A tyrosine stands exposed at the heart of this site, its ring open to partners on several sides and acidic residues close by. It belongs to ClpS, the bacterial adapter that hands certain proteins to the ClpAP protease. The binder is a 79-residue miniprotein: two long helices and a C-terminal loop. Everything below, structures and outcomes alike, is computed; nothing here has been measured in a laboratory.

Target, ClpS: MRSKEVLQEHSVKLQQKPRPKRQPRYHVILWDDDEHTYDYVIQMMRELFGYPEEQGFQIAAGVDQAGRAICLTTTREHAELKRDQIHAYGKDRLIRQCKGSMWASIEPQPETT
Starting binder, the first lead: QKKRKKEDKEFQELFVSLFKAFFKIIVETAKRAAEDADDDDDDDDEDYRIIRKYKKKYRKIMKIFYKLFRKNGIRLKFR

Structure prediction before any mutation:
């Protein structure tokens, strides 16, 4: 339930903090590899994010082209959930060389855009 | 008939791999041409209009490949 905060020497930050008026935003990043396919990403984006095929394709093409792509920008807790869902999604059963899920990470959205 | 489909699949995958390699060279050349300016920033920088145009063309062509591969029962791989 609690979002992960940057641990300082202030242990009070580990407790139930008040809700901030504005939460920092985080990107969910999907990373390239050589074990997955466009169809895998399109289906994963549909199942985990509810994205239509075109949006899933754009994410897959971005991963292929640039090595990574942003799947979602959201609150920290939601981003952590989605990252974990990607990690738990499973291997591509139609590719025998595939050994597991794709890798994802979260990162804070840069300030001042 | 089945042998011909496997050979067509291998040819299509080779063609896509060559296209990706060629496109990567084009993007790297455009980045080198821009480096004498002040921009060595990455591919998502909106200040580099020509690189953005090439990236958009890449995605259009990859979508054509994706649809062709799906129609032929071939899965389009990364890299």
């Amino acid at each position: 339930m609690r979002s992960k905060e940057v641990l300082q020497e202030h242990s009070v930050k580990l407790q139930q903090k008040p809700r901030p008026k504005r939460q920092p935003r985080y990107h969910v990043i999907l990373w390239d590899d050589d074990e997955h396919t466009y169809d895998y990403v399109i289906q994963m984006m549909r199942e985990l994010f509810g994205y239509p095929e075109e949006q899933g394709f754009q994410i897959a093409a971005g991963v292929d082209q640039a090595g990574r792509a942003i799947c979602l920008t959201t609150t920290r807790e939601h981003a952590e959930l989605k990252r974990d869902q990607i990690h738990a999604y499973g291997k591509d059963r139609l590719i025998r060389q595939c050994k597991g899920s794709m890798w994802a990470s979260i990162e804070p959205q840069p300030e001042t855009t | 008939q089945k042998k011909r489909k496997k050979e067509d699949k291998e040819f299509q995958e080779l063609f896509v791999s060559l296209f990706k390699a060629f496109f990567k060279i084009i993007v790297e050349t455009a980045k080198r041409a821009a480096e004498d300016a002040d921009d060595d920033d990455d591919d998502d920088d909106e200040d580099y209009r020509i690189i953005r145009k090439y990236k958009k063309k890449y995605r259009k062509i990859m979508k054509i490949f994706y649809k062709l591969f799906r129609k032929n029962g071939i899965r389009l791989k990364f890299r």

That tyrosine is the target's Tyr38. In the starting model it meets the binder's Met62 and Tyr66 from helix 2, and Leu76 and Phe78 from the loop. The target's Phe57 lies nearby, and Asp32, Asp33, Asp34, Asp39, Glu53, Glu54 and Asp64 make the surroundings strongly acidic.

Problem: I'm worried that Met62Tyr + Lys63Leu + Arg75Tyr + Phe78Trp might wreck binding. Should I be?

Solution: Yes, binding is predicted to worsen greatly, and the current lead stays. In the lead, Phe78 lies against a broad patch including the target's Tyr38, Val41 and Ala60, while its backbone pairs with that of His36. Lys63 forms a salt bridge with Glu54, Met62 touches Tyr38, and Arg75 rests on Thr37 and Leu94. The new model finds no placement it trusts, so the replacement contacts can't be read. Tryptophan's extra bulk at 78 may be part of the trouble, though four mutations share the blame.

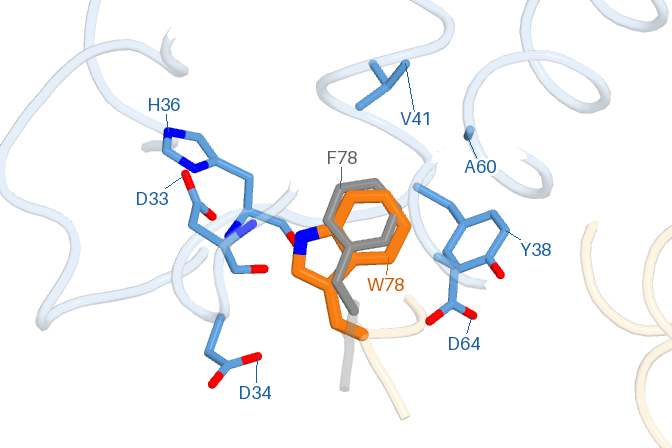
Phe78Trp in close-up, with the old side chain gray, the new one orange and target residues, including His36, Tyr38 and Ala60, blue. These views use one predicted model apiece and draw its polar contacts as dashes; the description keeps to bonds found in a majority of the models.

Problem: Does Lys63Met + Arg70Glu + Leu76Met + Phe78Lys make this binder stickier to the target?

Solution: No, it is predicted to be far less sticky, so the lead is unchanged. Arg70, on helix 2, forms a salt bridge with the target's Glu53, and Leu76 rests on Tyr38 while pairing with it backbone to backbone. Lys63 and Phe78 hold the contacts already described. No reliable docked arrangement emerges for the variant. A likely contributor is charge: Glu70 would face an acidic residue where a positive one sat.

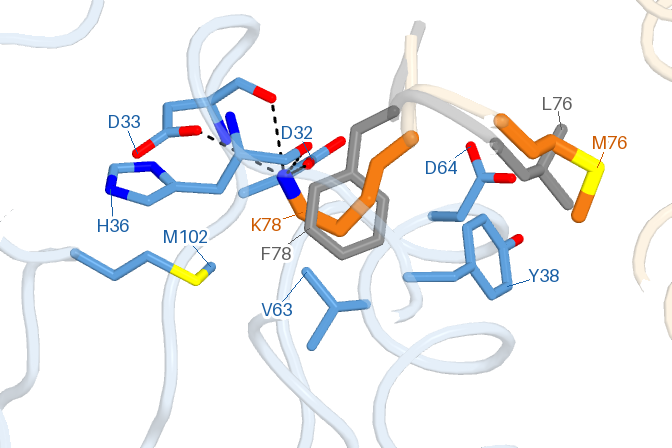
Phe78Lys and Leu76Met, drawn with target residues including His36, Tyr38 and Asp64.

Problem: True or false: Arg59Glu + Tyr66Phe would cost the binder some of its binding to the target.

Solution: True; a large loss is predicted, and the lead stands. Both residues are on helix 2. Arg59 hydrogen-bonds to the target's Gln58 and Gln65 and rests on Ala61. Tyr66 lies against Tyr38, Asp39, Ile42 and Phe57, with a hydrogen bond to Asp39. The variant's position on the target is too uncertain to interpret. Glu59 adds negative charge to an acidic neighborhood, which may hurt, but the two mutations are not separated.

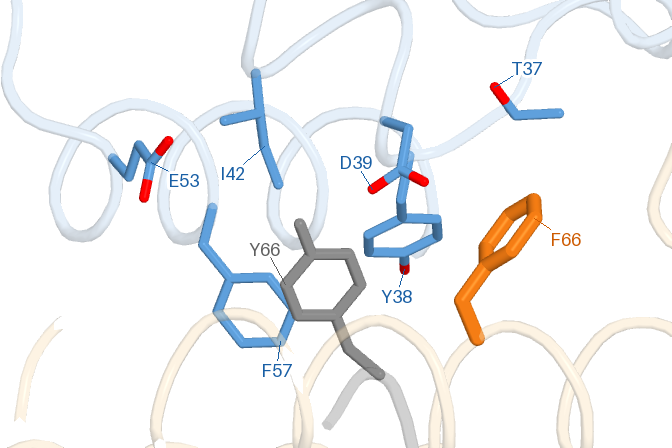
Tyr66Phe beside target residues including Tyr38, Asp39 and Phe57.

Problem: Could I trouble you to assess whether Lys20Arg + Lys63Glu + Tyr66Phe + Arg75Val turns this binder into a better or a worse binder?

Solution: A much worse binder, by prediction; the lead is kept. Lys20, on helix 1, pairs with the target's Asp64, a charge that arginine would preserve. Lys63Glu is the sharper change, since it would set a negative side chain where a positive one met Glu54, and repulsion there is a plausible cause. Tyr66 and Arg75 lose their known contacts too, and the model offers no dependable new ones.

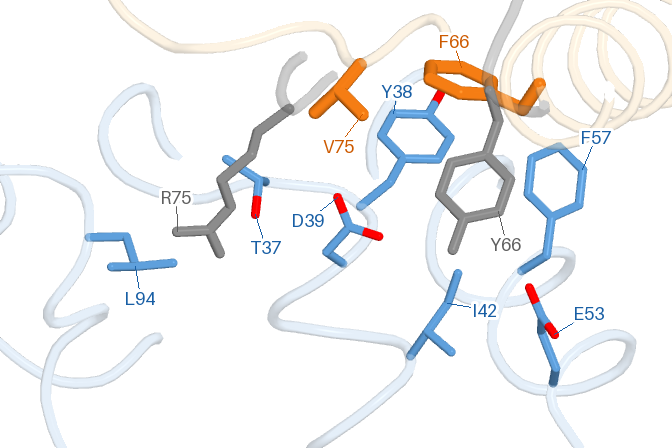
Tyr66Phe and Arg75Val, with the variant laid onto the earlier design's pose near target residues including Tyr38, Asp39 and Leu94.

Problem: Imagine a version of this binder that differs from the current lead only by Tyr66Arg + Arg70Tyr + Arg75Gln + Lys77Tyr. How would its affinity for the target compare?

Solution: Much lower affinity than the lead is predicted, so nothing carries forward. Tyr66 has its aromatic contacts with Tyr38 and Phe57, Arg70 its salt bridge with Glu53, and Arg75 its contact with Thr37 and Leu94. Lys77, in the loop, only grazes the target. The variant's pose can't be trusted. Replacing the ring at 66 with a charged chain, beside the target's own aromatics, probably matters.

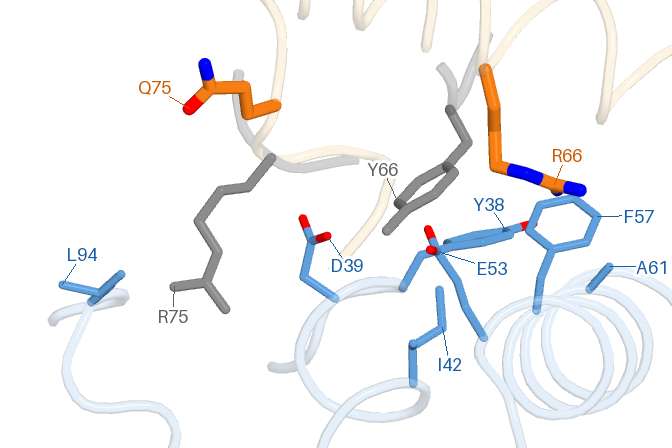
Tyr66Arg and Arg75Gln, with the variant laid onto the earlier design's pose near target residues including Tyr38, Asp39 and Phe57.

Problem: Classify the Tyr66Phe + Arg75Lys variant as affinity-enhancing, affinity-reducing, or neutral toward the target.

Solution: Affinity-reducing, and strongly so, in the predictions; the lead remains. Phenylalanine keeps the ring at 66 but gives up the hydroxyl, and with it the hydrogen bond to Asp39. Lysine keeps the positive charge at 75. These are mild changes, yet the model no longer places the binder with confidence. The known contacts don't account for so large a drop.

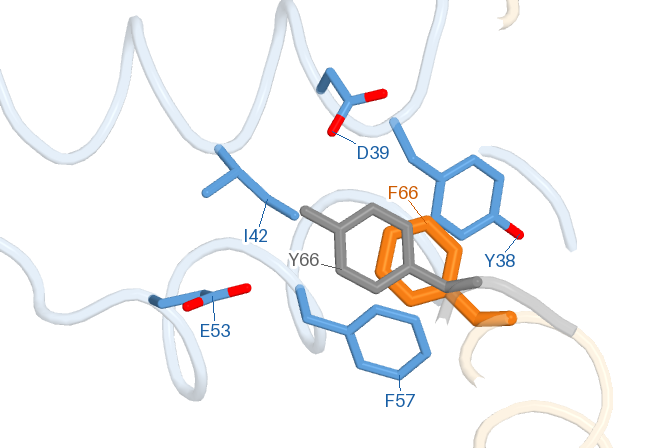
Tyr66Phe, with the variant laid onto the earlier design's pose near target residues including Tyr38, Asp39 and Phe57.

Problem: I'm worried that Lys77Arg + Phe78Leu might wreck binding. Should I be?

Solution: No, it is predicted to enhance binding, and both mutations carry forward into a new lead. Leu78 keeps the backbone pairing with His36 and still touches Thr37, Tyr38, Ala60 and Met102, though it gives up Val41, Val63 and Asp64. Arg77, where lysine merely grazed the target, hydrogen-bonds to the backbone of Asp34 and lies on Ile95. Those new contacts may outweigh the smaller footprint at 78, but the pair was changed together.

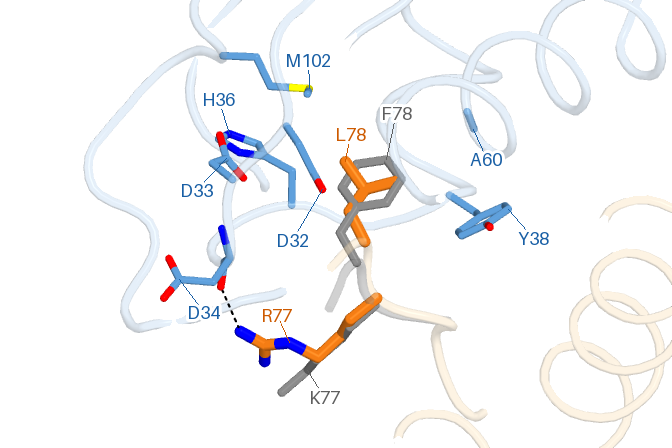
Phe78Leu and Lys77Arg beside target residues including Asp34, His36 and Tyr38.

Problem: Does Arg75Asp + Leu78Tyr make this binder stickier to the target?

Solution: No, far less sticky, according to the predictions; the lead holds. In this lead Arg75 forms a salt bridge with the target's Asp39 and also touches Thr37 and Leu94. Asp75 would bring like charge toward Asp39, a plausible source of repulsion. Leu78 would meanwhile become a larger, more polar side chain. No convincing pose shows what either newcomer does.

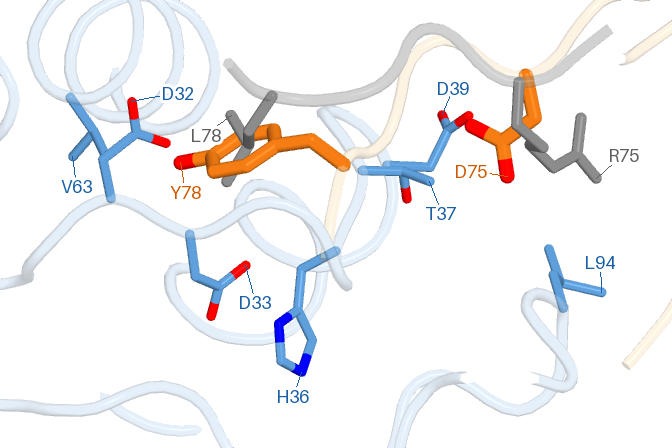
Leu78Tyr and Arg75Asp, with the variant laid onto the earlier design's pose near target residues including His36, Asp39 and Leu94.

Problem: True or false: Lys55Tyr + Lys63Tyr + Tyr66Trp + Arg75Ser would cost the binder some of its binding to the target.

Solution: True, a plain loss is predicted, and the lead stays. This time the contacts can be read. Tyr55 loses the hold Lys55 had on Gln65. Tyr63 swaps the salt bridge with Glu54 for a hydrogen bond to Glu53, while touching both glutamates and Phe57. Trp66 still meets Tyr38, Ile42 and Phe57 but no longer Asp39, and Ser75 hardly reaches the target. The loss of positive charge opposite acids probably contributes.

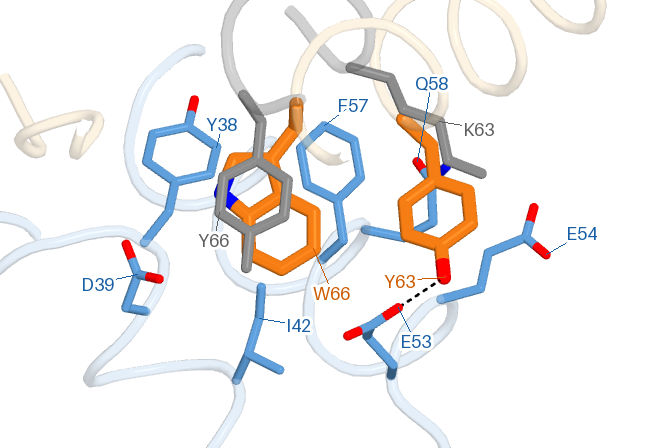
Tyr66Trp and Lys63Tyr among target residues including Tyr38, Glu53 and Phe57.

Problem: Could I trouble you to assess whether Phe23Leu + Lys63Phe + Tyr66Phe turns this binder into a better or a worse binder?

Solution: A better binder, by prediction, and all three mutations join the lead. Leu23, on helix 1, now touches Tyr38, Phe57, Ala61 and Gln65, where Phe23 had no steady contact. Phe63 gives up the salt bridge with Glu54 but lies across Glu53, Glu54 and Phe57. Phe66 loses the hydrogen bond to Asp39 and keeps Tyr38, Ile42 and Phe57; Arg70 gains a salt bridge with Asp39. More nonpolar surface around Phe57 is the likeliest gain, though no single mutation is isolated.

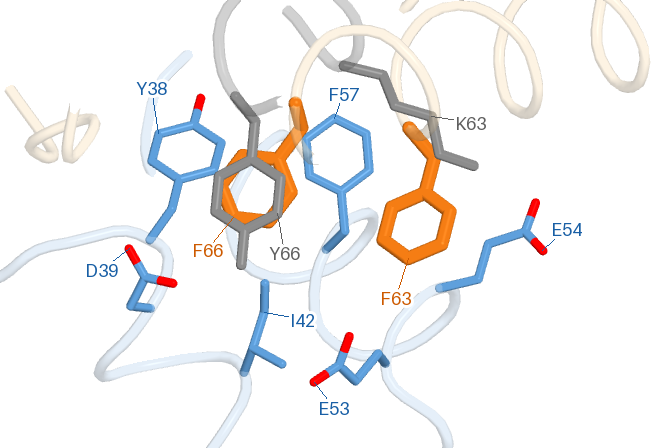
Tyr66Phe and Lys63Phe around target residues including Tyr38, Glu54 and Phe57.

Problem: Imagine a version of this binder that differs from the current lead only by Glu28Leu + Phe66Asp + Arg70Trp + Leu76Gln. How would its affinity for the target compare?

Solution: Much lower affinity is predicted, and the lead is untouched. Glu28 barely meets Gln65, so less rides on it. Phe66 sits among Tyr38, Ile42 and Phe57, Arg70 bridges Asp39 and Glu53, and Leu76 covers Tyr38. The variant yields no trustworthy pose. Aspartate at 66 would put a negative charge among nonpolar groups, a reasonable suspect among the four.

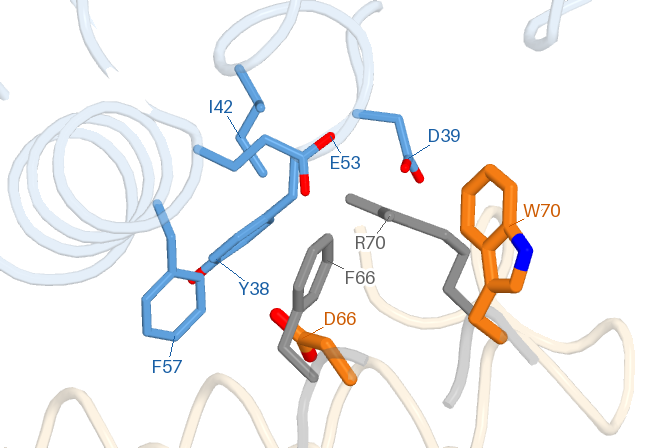
Phe66Asp and Arg70Trp, with the variant laid onto the earlier design's pose near target residues including Tyr38, Asp39 and Glu53.

Problem: Classify the Phe66Tyr + Arg77Leu + Leu78Ile + Arg79Ser variant as affinity-enhancing, affinity-reducing, or neutral toward the target.

Solution: Neutral, by prediction, so the lead keeps its own residues. Tyr66 regains the hydrogen bond to Asp39, while Arg70 loses its salt bridge there. Leu77 keeps Ile95 but not the bond to Asp34's backbone. Ile78 retains the pairing with His36 and touches more of the target, including Val41 and Ala60. Ser79 still bonds through its backbone, to Asp33 and Asp64. Gains and losses may roughly cancel.

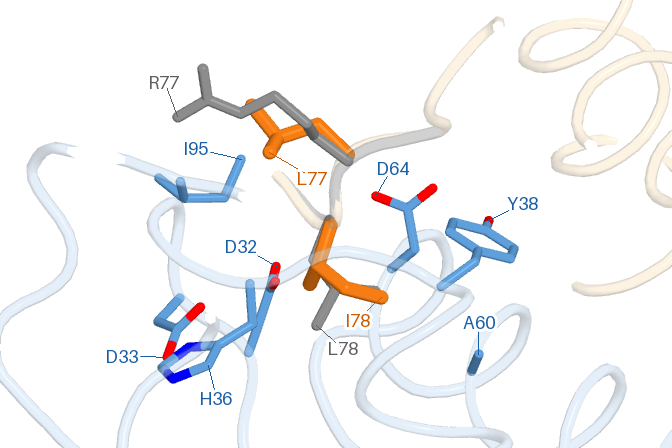
Leu78Ile and Arg77Leu beside target residues including His36, Tyr38 and Ile95.

Problem: I'm worried that Val27Arg + Leu76Asp + Leu78His might wreck binding. Should I be?

Solution: Yes, binding is predicted to worsen greatly; the lead survives. Val27, on helix 1, rests on Gln65. Leu76 and Leu78 both lie on Tyr38, and each pairs with the target's backbone. The model can't settle where the altered binder sits. Trading two nonpolar loop side chains for polar ones probably weakens the grip on Tyr38, though Val27Arg can't be ruled out.

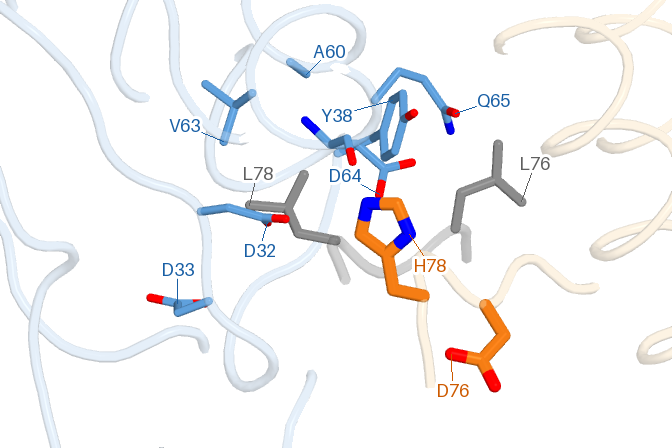
Leu78His and Leu76Asp, with the variant laid onto the earlier design's pose near target residues including Tyr38, Ala60 and Asp64.

Problem: Does Ala37Ile + Arg59Ile + Lys71Val + Leu76Ile make this binder stickier to the target?

Solution: Yes, stickier, in the predictions, and all four mutations carry forward. Positions 37 and 71 have no steady target contact before or after. Ile76 repeats what Leu76 did on Tyr38, backbone pairing included. The visible change is at 59: arginine's hydrogen bond to Gln58 goes, and isoleucine touches Phe57 as well as Gln58. That nonpolar contact may help, but the four mutations arrive together.

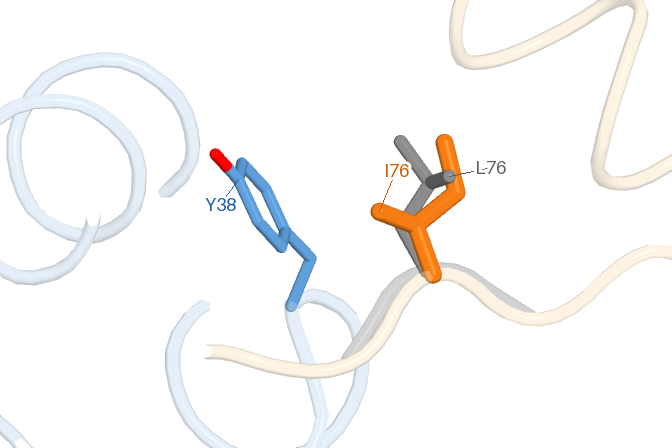
Leu76Ile against the target's Tyr38.

Problem: True or false: Lys24Glu + Glu28Gln + Arg75Thr would cost the binder some of its binding to the target.

Solution: False; binding is predicted to be retained, at about the same level, and the lead is not replaced. Residues 24 and 28 on helix 1 only brush Gln65, before and after. At 75, arginine's contact with Leu94 gives way to threonine's with Thr37. With such light contacts at stake, a small effect is unsurprising.

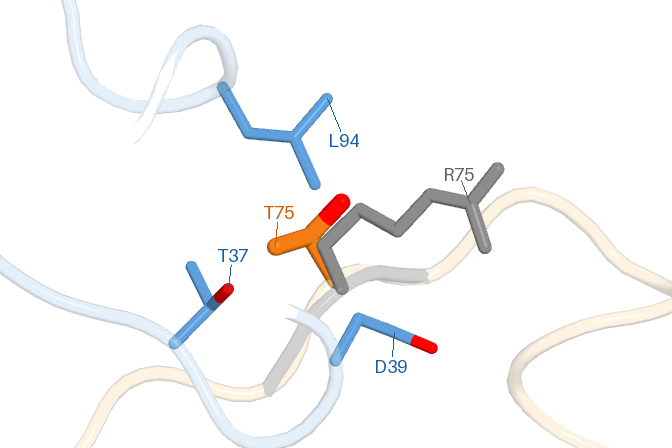
Arg75Thr near the target's Thr37, Asp39 and Leu94.

Problem: Could I trouble you to assess whether Phe19Tyr + Lys60Arg + Leu78Asn turns this binder into a better or a worse binder?

Solution: A much worse binder, by prediction; the lead stays. Tyr19 keeps Phe57 and adds a hydrogen bond to Tyr38, and Arg60 adds a salt bridge to Glu54. Asn78, however, loses every steady contact Leu78 had, including the backbone pairing with His36. The whole pose shifts, and Leu23 lets go of Tyr38, Phe57 and Ala61. Asparagine's polarity is a likely cause, since the other two positions gain contacts.

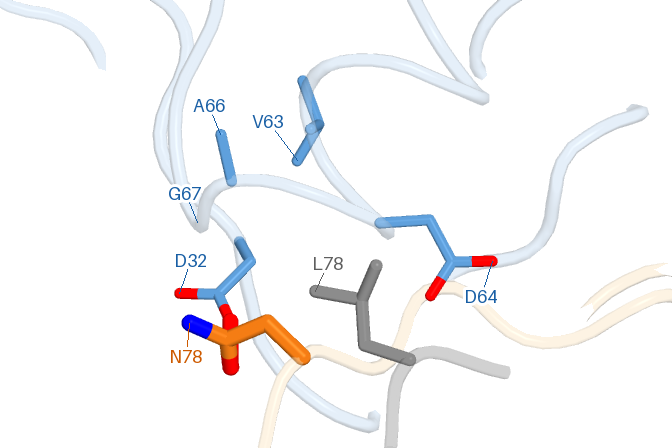
Leu78Asn, with the old binder laid onto the new pose, near target residues including Asp32, Val63 and Asp64.

Problem: Imagine a version of this binder that differs from the current lead only by Lys5Phe + Ile26Leu + Arg32Ala. How would its affinity for the target compare?

Solution: Comparable affinity is predicted, roughly unchanged, and the lead is retained. All three residues are on helix 1, and none has a steady target contact before or after. Nothing at the interface is directly replaced, which fits the flat result.

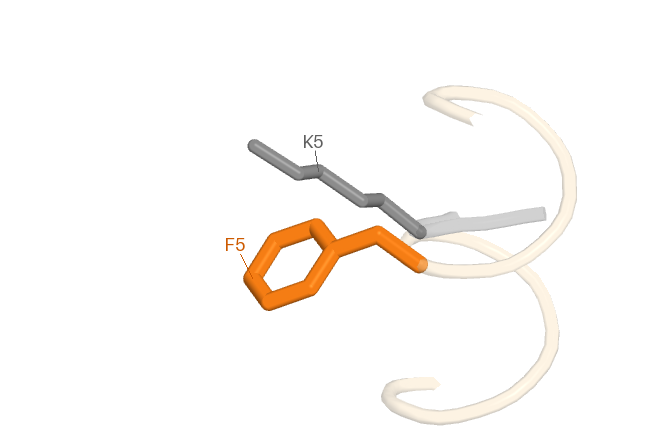
Lys5Phe, with the old binder laid onto the new pose and no target residue close enough to be drawn.

Problem: Classify the Leu14Glu + Asp44Pro + Tyr48Glu variant as affinity-enhancing, affinity-reducing, or neutral toward the target.

Solution: Neutral, by prediction, and the lead does not change. Residue 14 is on helix 1, and 44 and 48 are on helix 2. None steadily touches the target in either version, so even these marked changes of character leave the modelled interface alone.

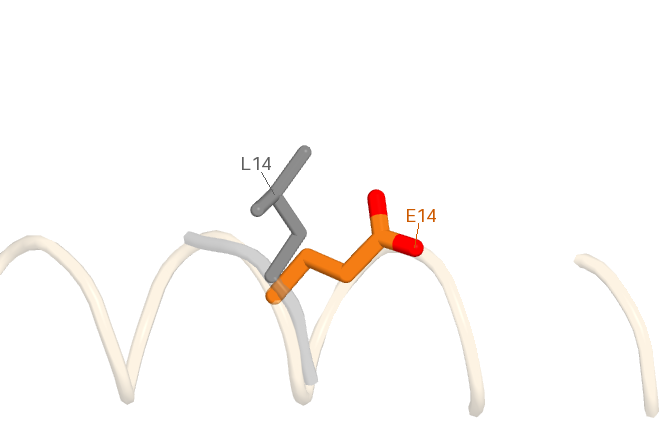
Leu14Glu, with no target residue close enough to be drawn.

Problem: I'm worried that Glu28Gln + Ile59Asn + Phe63Ser + Arg70Gln might wreck binding. Should I be?

Solution: Yes, a large loss of binding is predicted, and the lead stands. Asn59 barely reaches Phe57, where Ile59 covered both it and Gln58. Ser63 still meets Phe57 but drops Glu53 and Glu54. Gln70 trades two salt bridges, to Asp39 and Glu53, for one hydrogen bond to Asp39. Residue 28 was marginal already. Lost nonpolar surface around Phe57 probably matters, alongside the lost charge at 70.

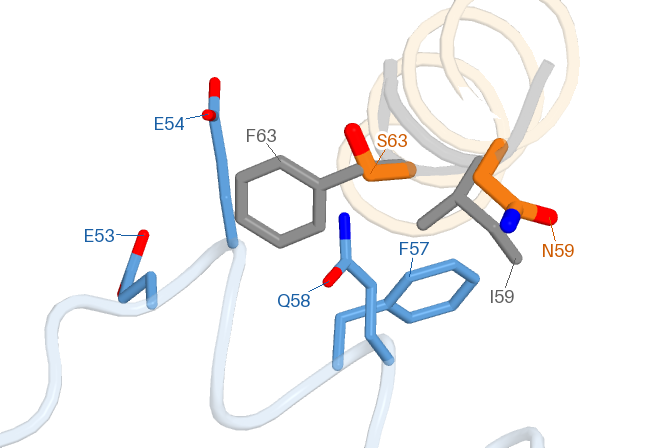
Phe63Ser and Ile59Asn near target residues including Glu53, Phe57 and Gln58.

The overall best is therefore the lead that arose with Ala37Ile + Arg59Ile + Lys71Val + Leu76Ile, built on the two earlier sets of gains. It is predicted to bind far better than the starting binder.

Best binder: QKKRKKEDKEFQELFVSLFKAFLKIIVETAKRAAEDIDDDDDDDDEDYRIIRKYKKKYIKIMFIFFKLFRVNGIRIRLR

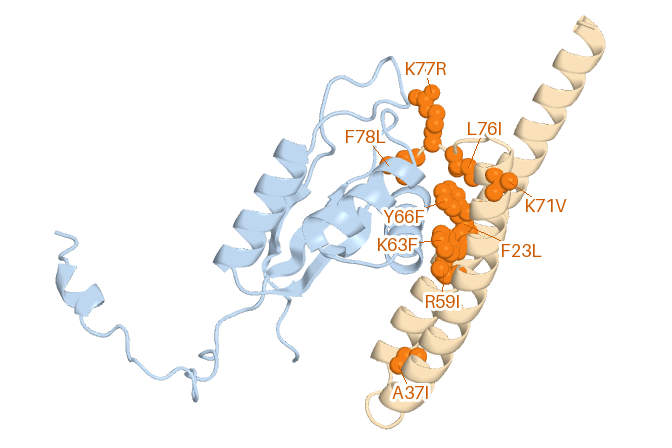
The whole final complex, with the target pale blue, the binder pale orange and the side chains that differ from the start shown as orange spheres.

What does this target want from a binder? The predictions favor a nonpolar surface around Tyr38 and Phe57, framed by positive charge. From the helices, Phe19, Leu23, Ile59, Phe63 and Phe66 supply the first. Position 66 looks best kept aromatic: phenylalanine and tyrosine both appear in strong candidates, although phenylalanine also appears in early failures. In the loop, residues 76 and 78 favor leucine or isoleucine, which cover Tyr38 while the backbone pairs with the target. Every polar, charged or bulkier aromatic replacement tried at 78 sits in a much weaker candidate, always with other mutations.

For charge, Arg70 facing Asp39 and Glu53 is the clearest case, since every replacement tried there accompanies a large predicted loss. Lys20 opposite Asp64 fits the same logic. Arg77 reaches Asp34's backbone, but leucine there appears in a neutral candidate, so it seems helpful rather than essential. Position 75 is harder to read: threonine appears in a neutral candidate, other replacements in losing ones.

The things to avoid are negative charge facing the acidic rim and polar side chains at 76 or 78. Mutations away from the interface seem to matter little in the cases tried. Most mutations were tested in groups, so these remain leanings, not rules.